Scientist: The target is a bacterial DUF1108 family protein.

Target sequence: MYYKTDDVCQKIINVDGFDFRLRVKKRAYSVEIVVLDHEGNSIDGILVSDENDLYTALDILKQSIYEWIGY

Starting binder: GKVTIKTESDLEAAKKKLLKAYRKKVAEVESDPSASAARKKKLIRLARFTRKILRIMDKFYEMGGEFEFNFDLDNPDFFNN

This is the structural model for those sequences.
Amino acid sequence: MYYKTDDVCQKIINVDGFDFRLRVKKRAYSVEIVVLDHEGNSIDGILVSDENDLYTALDILKQSIYEWIGY
Amino acid sequence: GKVTIKTESDLEAAKKKLLKAYRKKVAEVESDPSASAARKKKLIRLARFTRKILRIMDKFYEMGGEFEFNFDLDNPDFFNN
Repeated sequence: MYYKTDDVCQKIINVDGFDFRLRVKKRAYSVEIVVLDHEGNSIDGILVSDENDLYTALDILKQSIYEWIGY
Repeated sequence: GKVTIKTESDLEAAKKKLLKAYRKKVAEVESDPSASAARKKKLIRLARFTRKILRIMDKFYEMGGEFEFNFDLDNPDFFNN
């Protein structure tokens, strides 16, 4: 089976002992990074743009992960 | 398809494939006579998209472990944003 997908790449990360999945999706004129939990539920997503560069986007998603964990 | 990037050699091979696909797409845009008025804007968008992907690949590799990259680069729509 072959498929077309918005997904470009993904990585499993561990934050404070919990596994999360970073998934990069192509979007119109940009890319979005989505964070999912270990069951595949979407926690948050953010566009990587000129105003919200890669490092800023990852910091925001890390804050969303901490909030999801309960900090 | 998907490939797993574990080593620096994996990363460099994946980057080479991405850049080859990017340059092929640039050549298509440059040779399209019907797009001359929008050509510069489209080339800028292609470059920015590719740079973002390269930076994400570098960052994911820097974070350690391994990650997956989707090599749907034979699809001409991969760069259509």

Colleague: Every structure and outcome here is a computed prediction, untested by experiment.

Scientist: With the starting binder as the template, do proline in place of Gly65 and aspartate in place of Glu66 weaken predicted binding?

Colleague: No, it is about the same, so the template stays. Binder loop position 65 still only grazes target Lys11. Position 66 hydrogen-bonds to that lysine through its backbone, which probably explains why a shorter side chain serves.

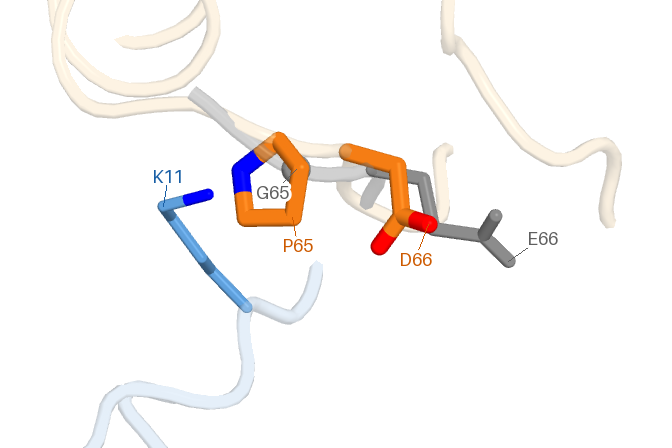
Proline in place of Gly65 and aspartate in place of Glu66 beside target Lys11, with old side chains gray, new ones orange and target residues blue. These views use one predicted model apiece and draw its polar contacts as dashes; the text goes by what most predictions agree on, which may be fewer bonds.

Scientist: Are arginine in place of Lys2 and methionine in place of Ile56 predicted to gain affinity?

Colleague: No, they reduce it and are dropped. Binder Arg2 settles against target Tyr3, and Met56, on the second helix, adds target Ile33 to its contacts with Val24 and Leu54. These extra contacts don't explain the loss.

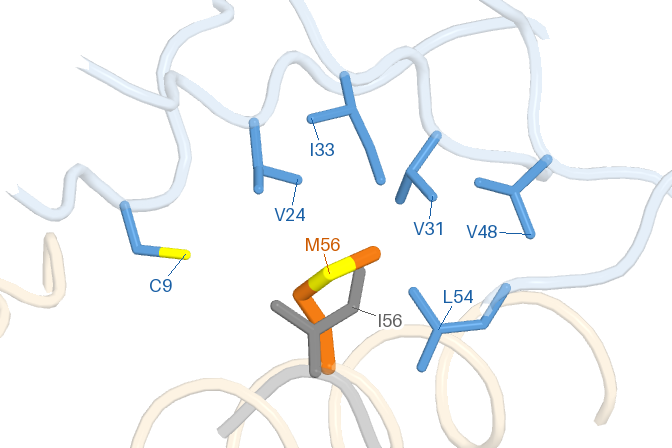
Methionine in place of Ile56, near target Val24, Ile33 and Leu54.

Scientist: Briefly: lysine in place of Arg45, glutamate in place of Asp72, and predicted binding?

Colleague: Little effect, so neither stays. Binder Lys45 lies against target Tyr29 as the similarly long, positive arginine does. Loop residue Glu72 newly reaches target Thr5, without evident benefit.

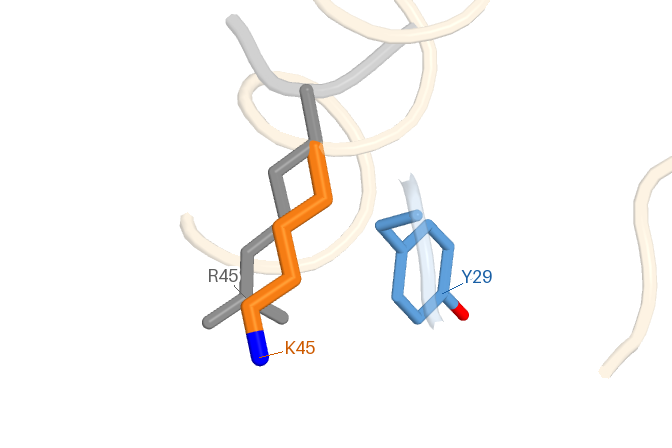
Lysine in place of Arg45, beside target Tyr29.

Scientist: Do aspartate in place of Glu66 and aspartate in place of Asn81 make a weaker predicted binder?

Colleague: No, binding is essentially unchanged, and the template stands. The backbone bond from binder position 66 to target Lys11 persists. At the binder's tail, Asp81 still touches target Ala28 but lets go of Arg27.

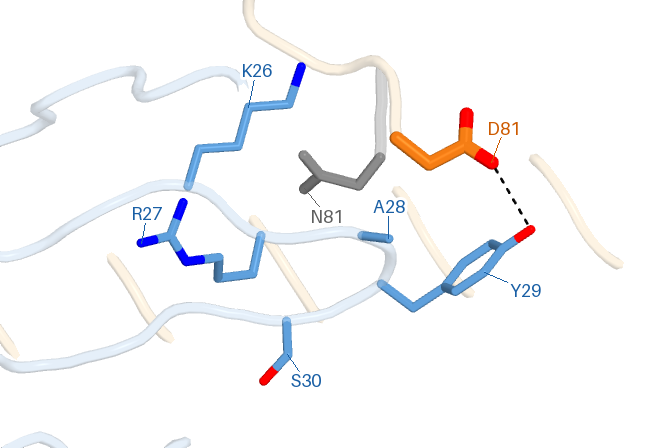
Aspartate in place of Asn81, near target Arg27 and Ala28.

Scientist: Is a gain in affinity expected from alanine in place of Lys20 and glutamine in place of Glu68?

Colleague: No, affinity stays level, and neither is kept. Position 20, on the binder's first helix, has no stable target contact either way. On its second strand, Gln68 loses glutamate's side-chain hydrogen bond and packing with target Gln10 but preserves the backbone pairing, which may matter more.

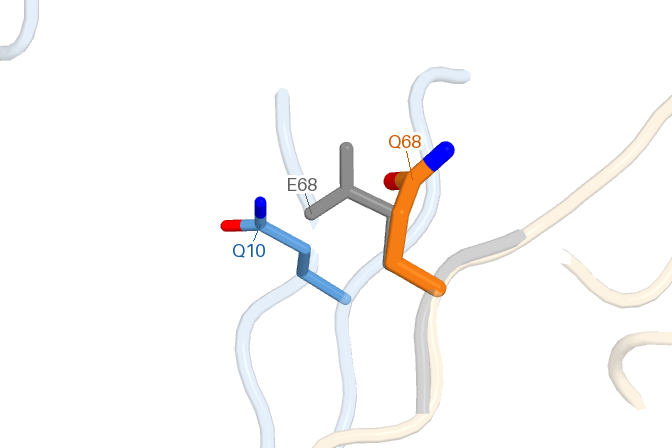
Glutamine in place of Glu68, beside target Gln10.

Scientist: In short, what is predicted for glutamine in place of Phe60 and leucine in place of Asn81?

Colleague: Greatly impaired binding, so both are discarded. In the template, binder Phe60 nestles among target Cys9, Lys11, Leu22 and Val24, whereas this variant cannot be placed reliably. Polar glutamine probably suits that largely hydrophobic patch poorly, though the tail replacement may contribute.

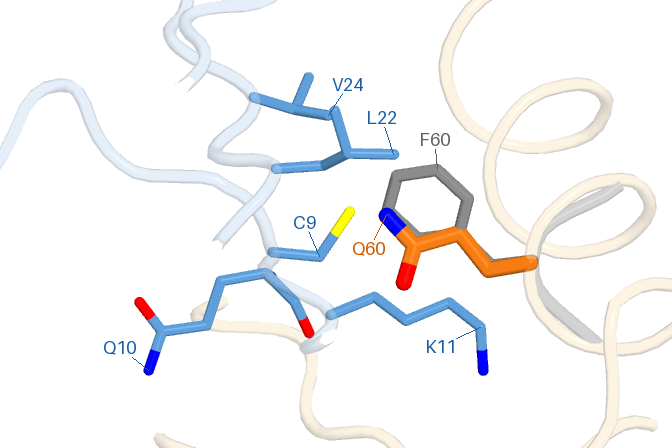
Glutamine in place of Phe60, overlaid on the template's pose near target Cys9, Lys11, Leu22 and Val24.

Scientist: Do tyrosine in place of Lys59 and isoleucine in place of Gly65 weaken modelled binding?

Colleague: Yes, greatly, and the template stays. Binder Lys59 lies along Tyr55 and Leu58 of the target's helix, but the variant has no dependable bound arrangement. The ring might crowd that helix, or branched isoleucine might strain the binder's loop; this trial cannot separate them.

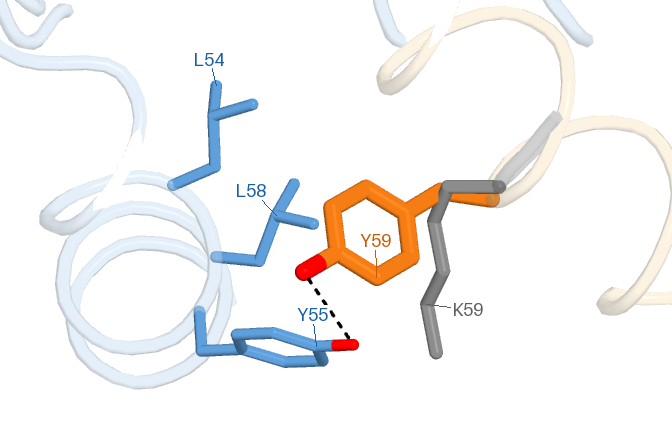
Tyrosine in place of Lys59, near target Leu54, Tyr55 and Leu58.

Scientist: Are methionine in place of Phe69 and aspartate in place of Asn80 a gain-of-affinity pair?

Colleague: Yes, predicted affinity improves, and both enter the template. On the binder's second strand, Met69 keeps phenylalanine's contact with target Cys9 but gives up Val8. Binder position 80, previously without a lasting contact, forms a backbone hydrogen bond to target Lys26, whose positive charge may favor aspartate. Binder Asn81 also gains bonds to the backbone of target Arg27 and Ser30. A better anchored tail is a plausible cause, but neither replacement is tested alone.

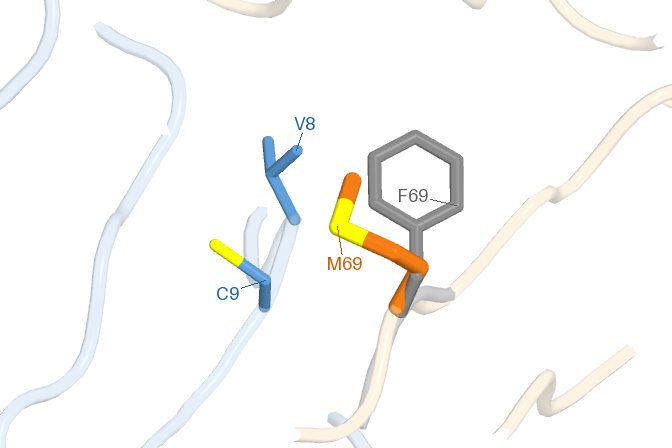
Methionine in place of Phe69, beside target Val8 and Cys9.

Scientist: Briefly: histidine in place of Met63, glutamine in place of Gly64, and computed binding?

Colleague: They impair it severely and are dropped. Binder position 63 trades packing against target Lys11 for a backbone hydrogen bond, while position 64 loses its own bond to that lysine. The tail's bonds to target Arg27 and Ser30 also vanish. Glycine just past the helix may allow a turn that glutamine resists, though losing methionine could matter too.

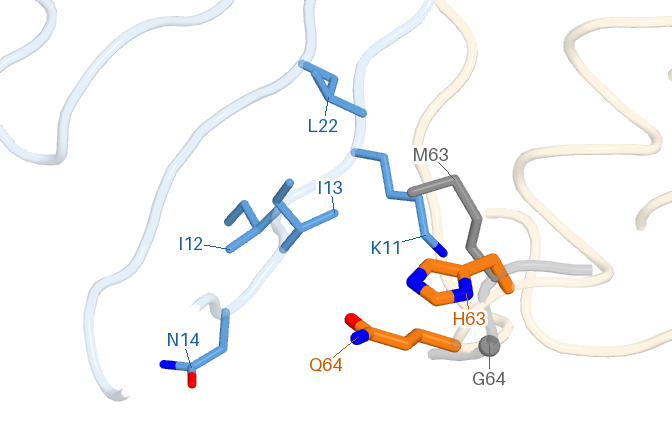
Histidine in place of Met63 and glutamine in place of Gly64, near target Lys11, Ile13 and Asn14.

Scientist: Do lysine in place of Arg51 and arginine in place of Lys59 weaken predicted binding?

Colleague: No, it barely moves, so the template holds. Binder position 51 loses its salt bridge to target Glu51, while Arg59 adds target Leu54 to Tyr55 and Leu58. The changes may offset each other, or both may be minor.

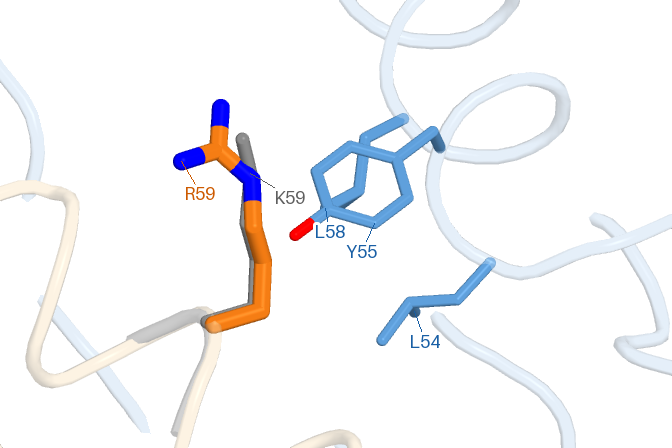
Arginine in place of Lys59, near target Leu54, Tyr55 and Leu58.

Scientist: Are phenylalanine in place of Ile56 and threonine in place of Phe60 expected to gain affinity?

Colleague: No, they reduce it sharply, and neither stays. The original binder residues sit a helical turn apart, both touching target Val24; the variant's placement is too uncertain to read contacts. Phenylalanine may overfill one site while small, polar threonine underfills the other.

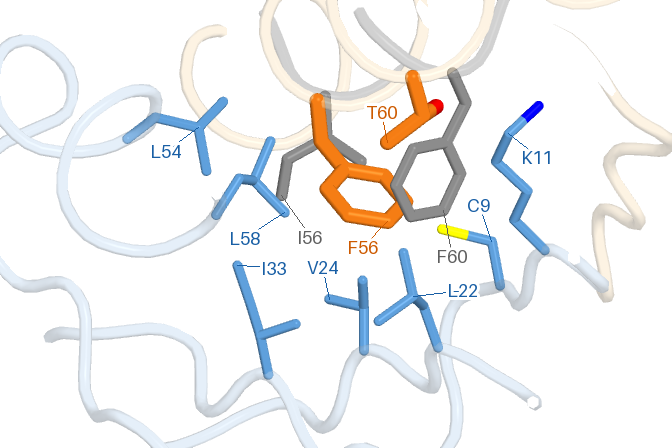
Phenylalanine in place of Ile56 and threonine in place of Phe60, near target Leu22, Val24 and Leu54.

Scientist: In short, what do isoleucine in place of Lys2 and isoleucine in place of Lys52 do to predicted binding?

Colleague: They improve it, and both join the template. Binder Lys52 touches target Ser30 and Glu51 and bonds to the backbone of Ser49. Isoleucine forfeits that bond but rests against target Val31 and the stretch from Val48 to Glu51, where the valines plausibly prefer a nonpolar neighbor. On the binder's first strand, Ile2 now meets target Tyr3, so either replacement could be responsible.

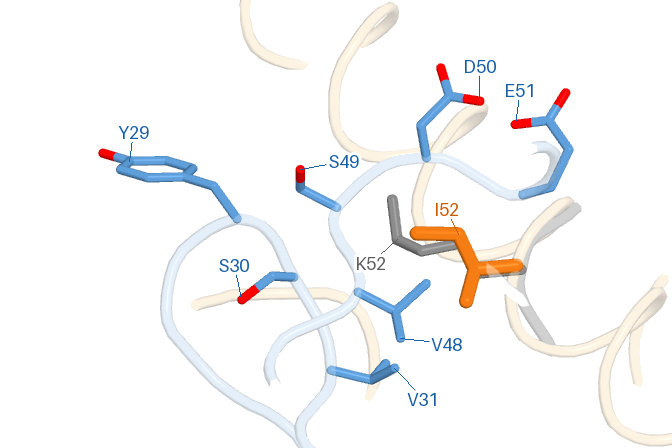
Isoleucine in place of Lys52, near target Val31, Val48, Ser49, Asp50 and Glu51.

Scientist: Do phenylalanine in place of Ile52 and alanine in place of Asn81 make a weaker predicted binder?

Colleague: Yes, weaker, so both are dropped. Binder Phe52 reaches the same residues as isoleucine, but nearby Phe49 loses target Val31, perhaps through crowding. Binder Ala81 cannot make asparagine's side-chain hydrogen bond to the backbone of target Arg27, which may also count.

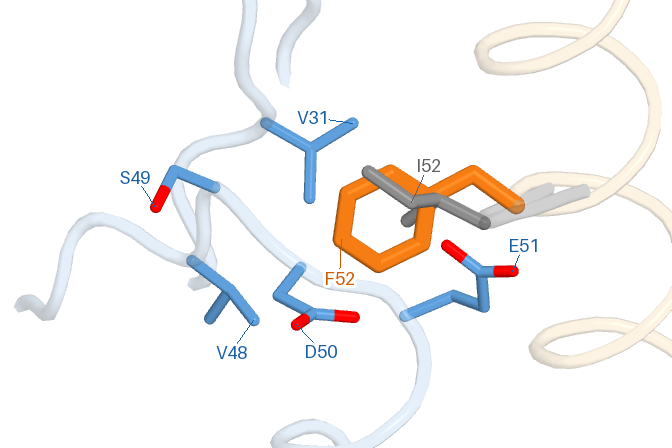
Phenylalanine in place of Ile52, near target Val31, Val48 and Glu51.

Scientist: Do alanine in place of Arg55 and glutamine in place of Glu68 raise computed affinity?

Colleague: No, it is roughly unchanged, and the template stays. Binder Arg55 bonds to the backbone of target Glu51 and leans on Glu51 and Leu54, which alanine only brushes. Binder Gln68 loses side-chain bonds to target Tyr3 and Gln10 but again keeps the backbone pairing. The lost contacts appear dispensable.

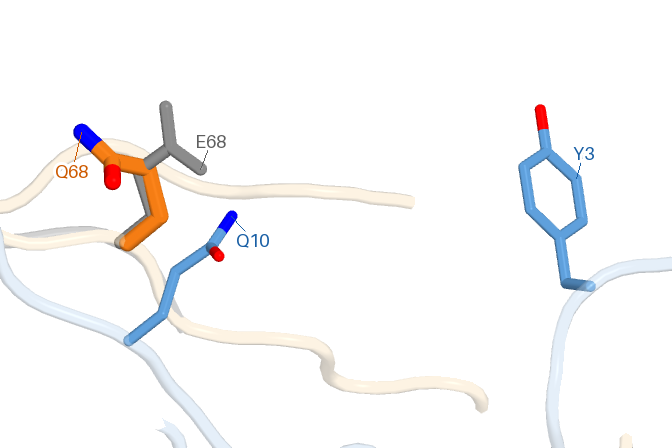
Glutamine in place of Glu68, near target Tyr3 and Gln10.

Scientist: Briefly: isoleucine in place of Lys59, aspartate in place of Glu62, and modelled binding?

Colleague: No real effect, so neither is kept. Binder Ile59 retains target Tyr55 and Leu58 and adds Leu54, suggesting that a hydrocarbon surface suffices there without the charge. Shorter Asp62 loses only a glancing touch on target Tyr55.

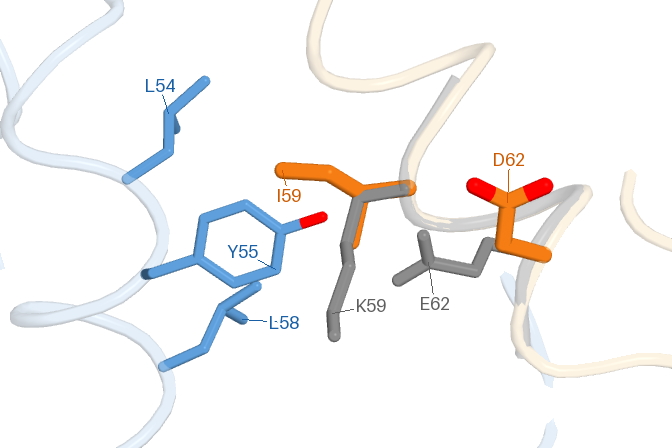
Isoleucine in place of Lys59 and aspartate in place of Glu62, near target Leu54, Tyr55 and Leu58.

Scientist: Do methionine in place of Ile52 and aspartate in place of Asn70 weaken predicted binding?

Colleague: No, it is much the same, and the template stands. Binder Met52, also nonpolar, covers the same target residues as isoleucine. Binder Asp70 loses packing against target Tyr3 and Val8 and a bond to Asp7, yet its backbone still pairs with Val8.

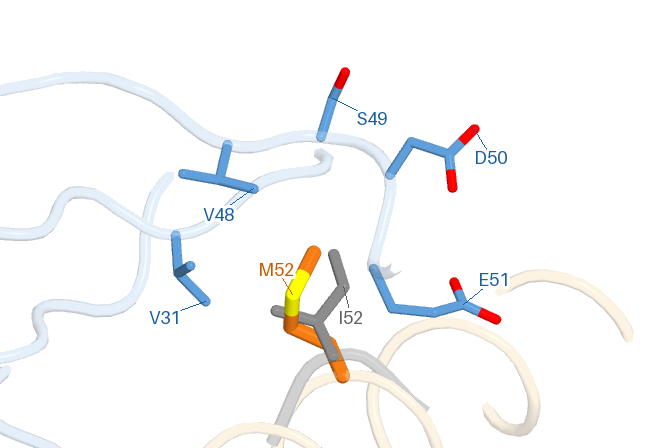
Methionine in place of Ile52, near target Val31, Val48 and Glu51.

Scientist: Which design comes out best overall?

Colleague: The template from the twelfth trial, which has a confidently modelled interface and is predicted to bind better than the start. It carries isoleucine in place of both Lys2 and Lys52, methionine in place of Phe69 and aspartate in place of Asn80.

Final binder: GIVTIKTESDLEAAKKKLLKAYRKKVAEVESDPSASAARKKKLIRLARFTRIILRIMDKFYEMGGEFEMNFDLDNPDFFDN

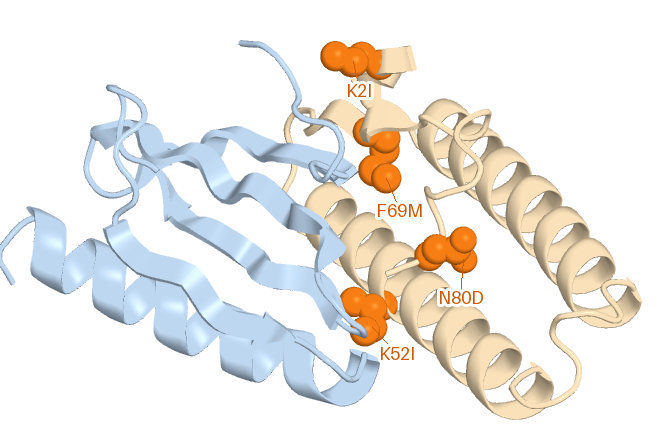
The whole final complex, target pale blue and binder pale orange, with side chains that differ from the start as orange spheres.

Scientist: What does this target want from a binder?

Colleague: The predictions favor a nonpolar face on the binder's second helix: Phe60 against target Cys9, Leu22 and Val24, Ile56 against target Val24 and Leu54, and isoleucine or methionine at 52 against target Val31 and Val48. Binder position 59 accepts lysine, arginine or isoleucine.

They also favor backbone pairing from binder positions 68 and 70 to target Gln10 and Val8, where acid or amide side chains both serve. Binder Met63 and Gly64 are worth keeping beside target Lys11, as are Asp80 and Asn81 beside target Lys26 and Arg27. The binder's nonpolar Ile2 and Met69 each belong to an improving pair.

Because replacements come in pairs, individual blame is an inference. Still, the predictions argue against polar residues at binder position 60, aromatic rings at 52, 56 or 59, and disturbing the turn at 63 and 64.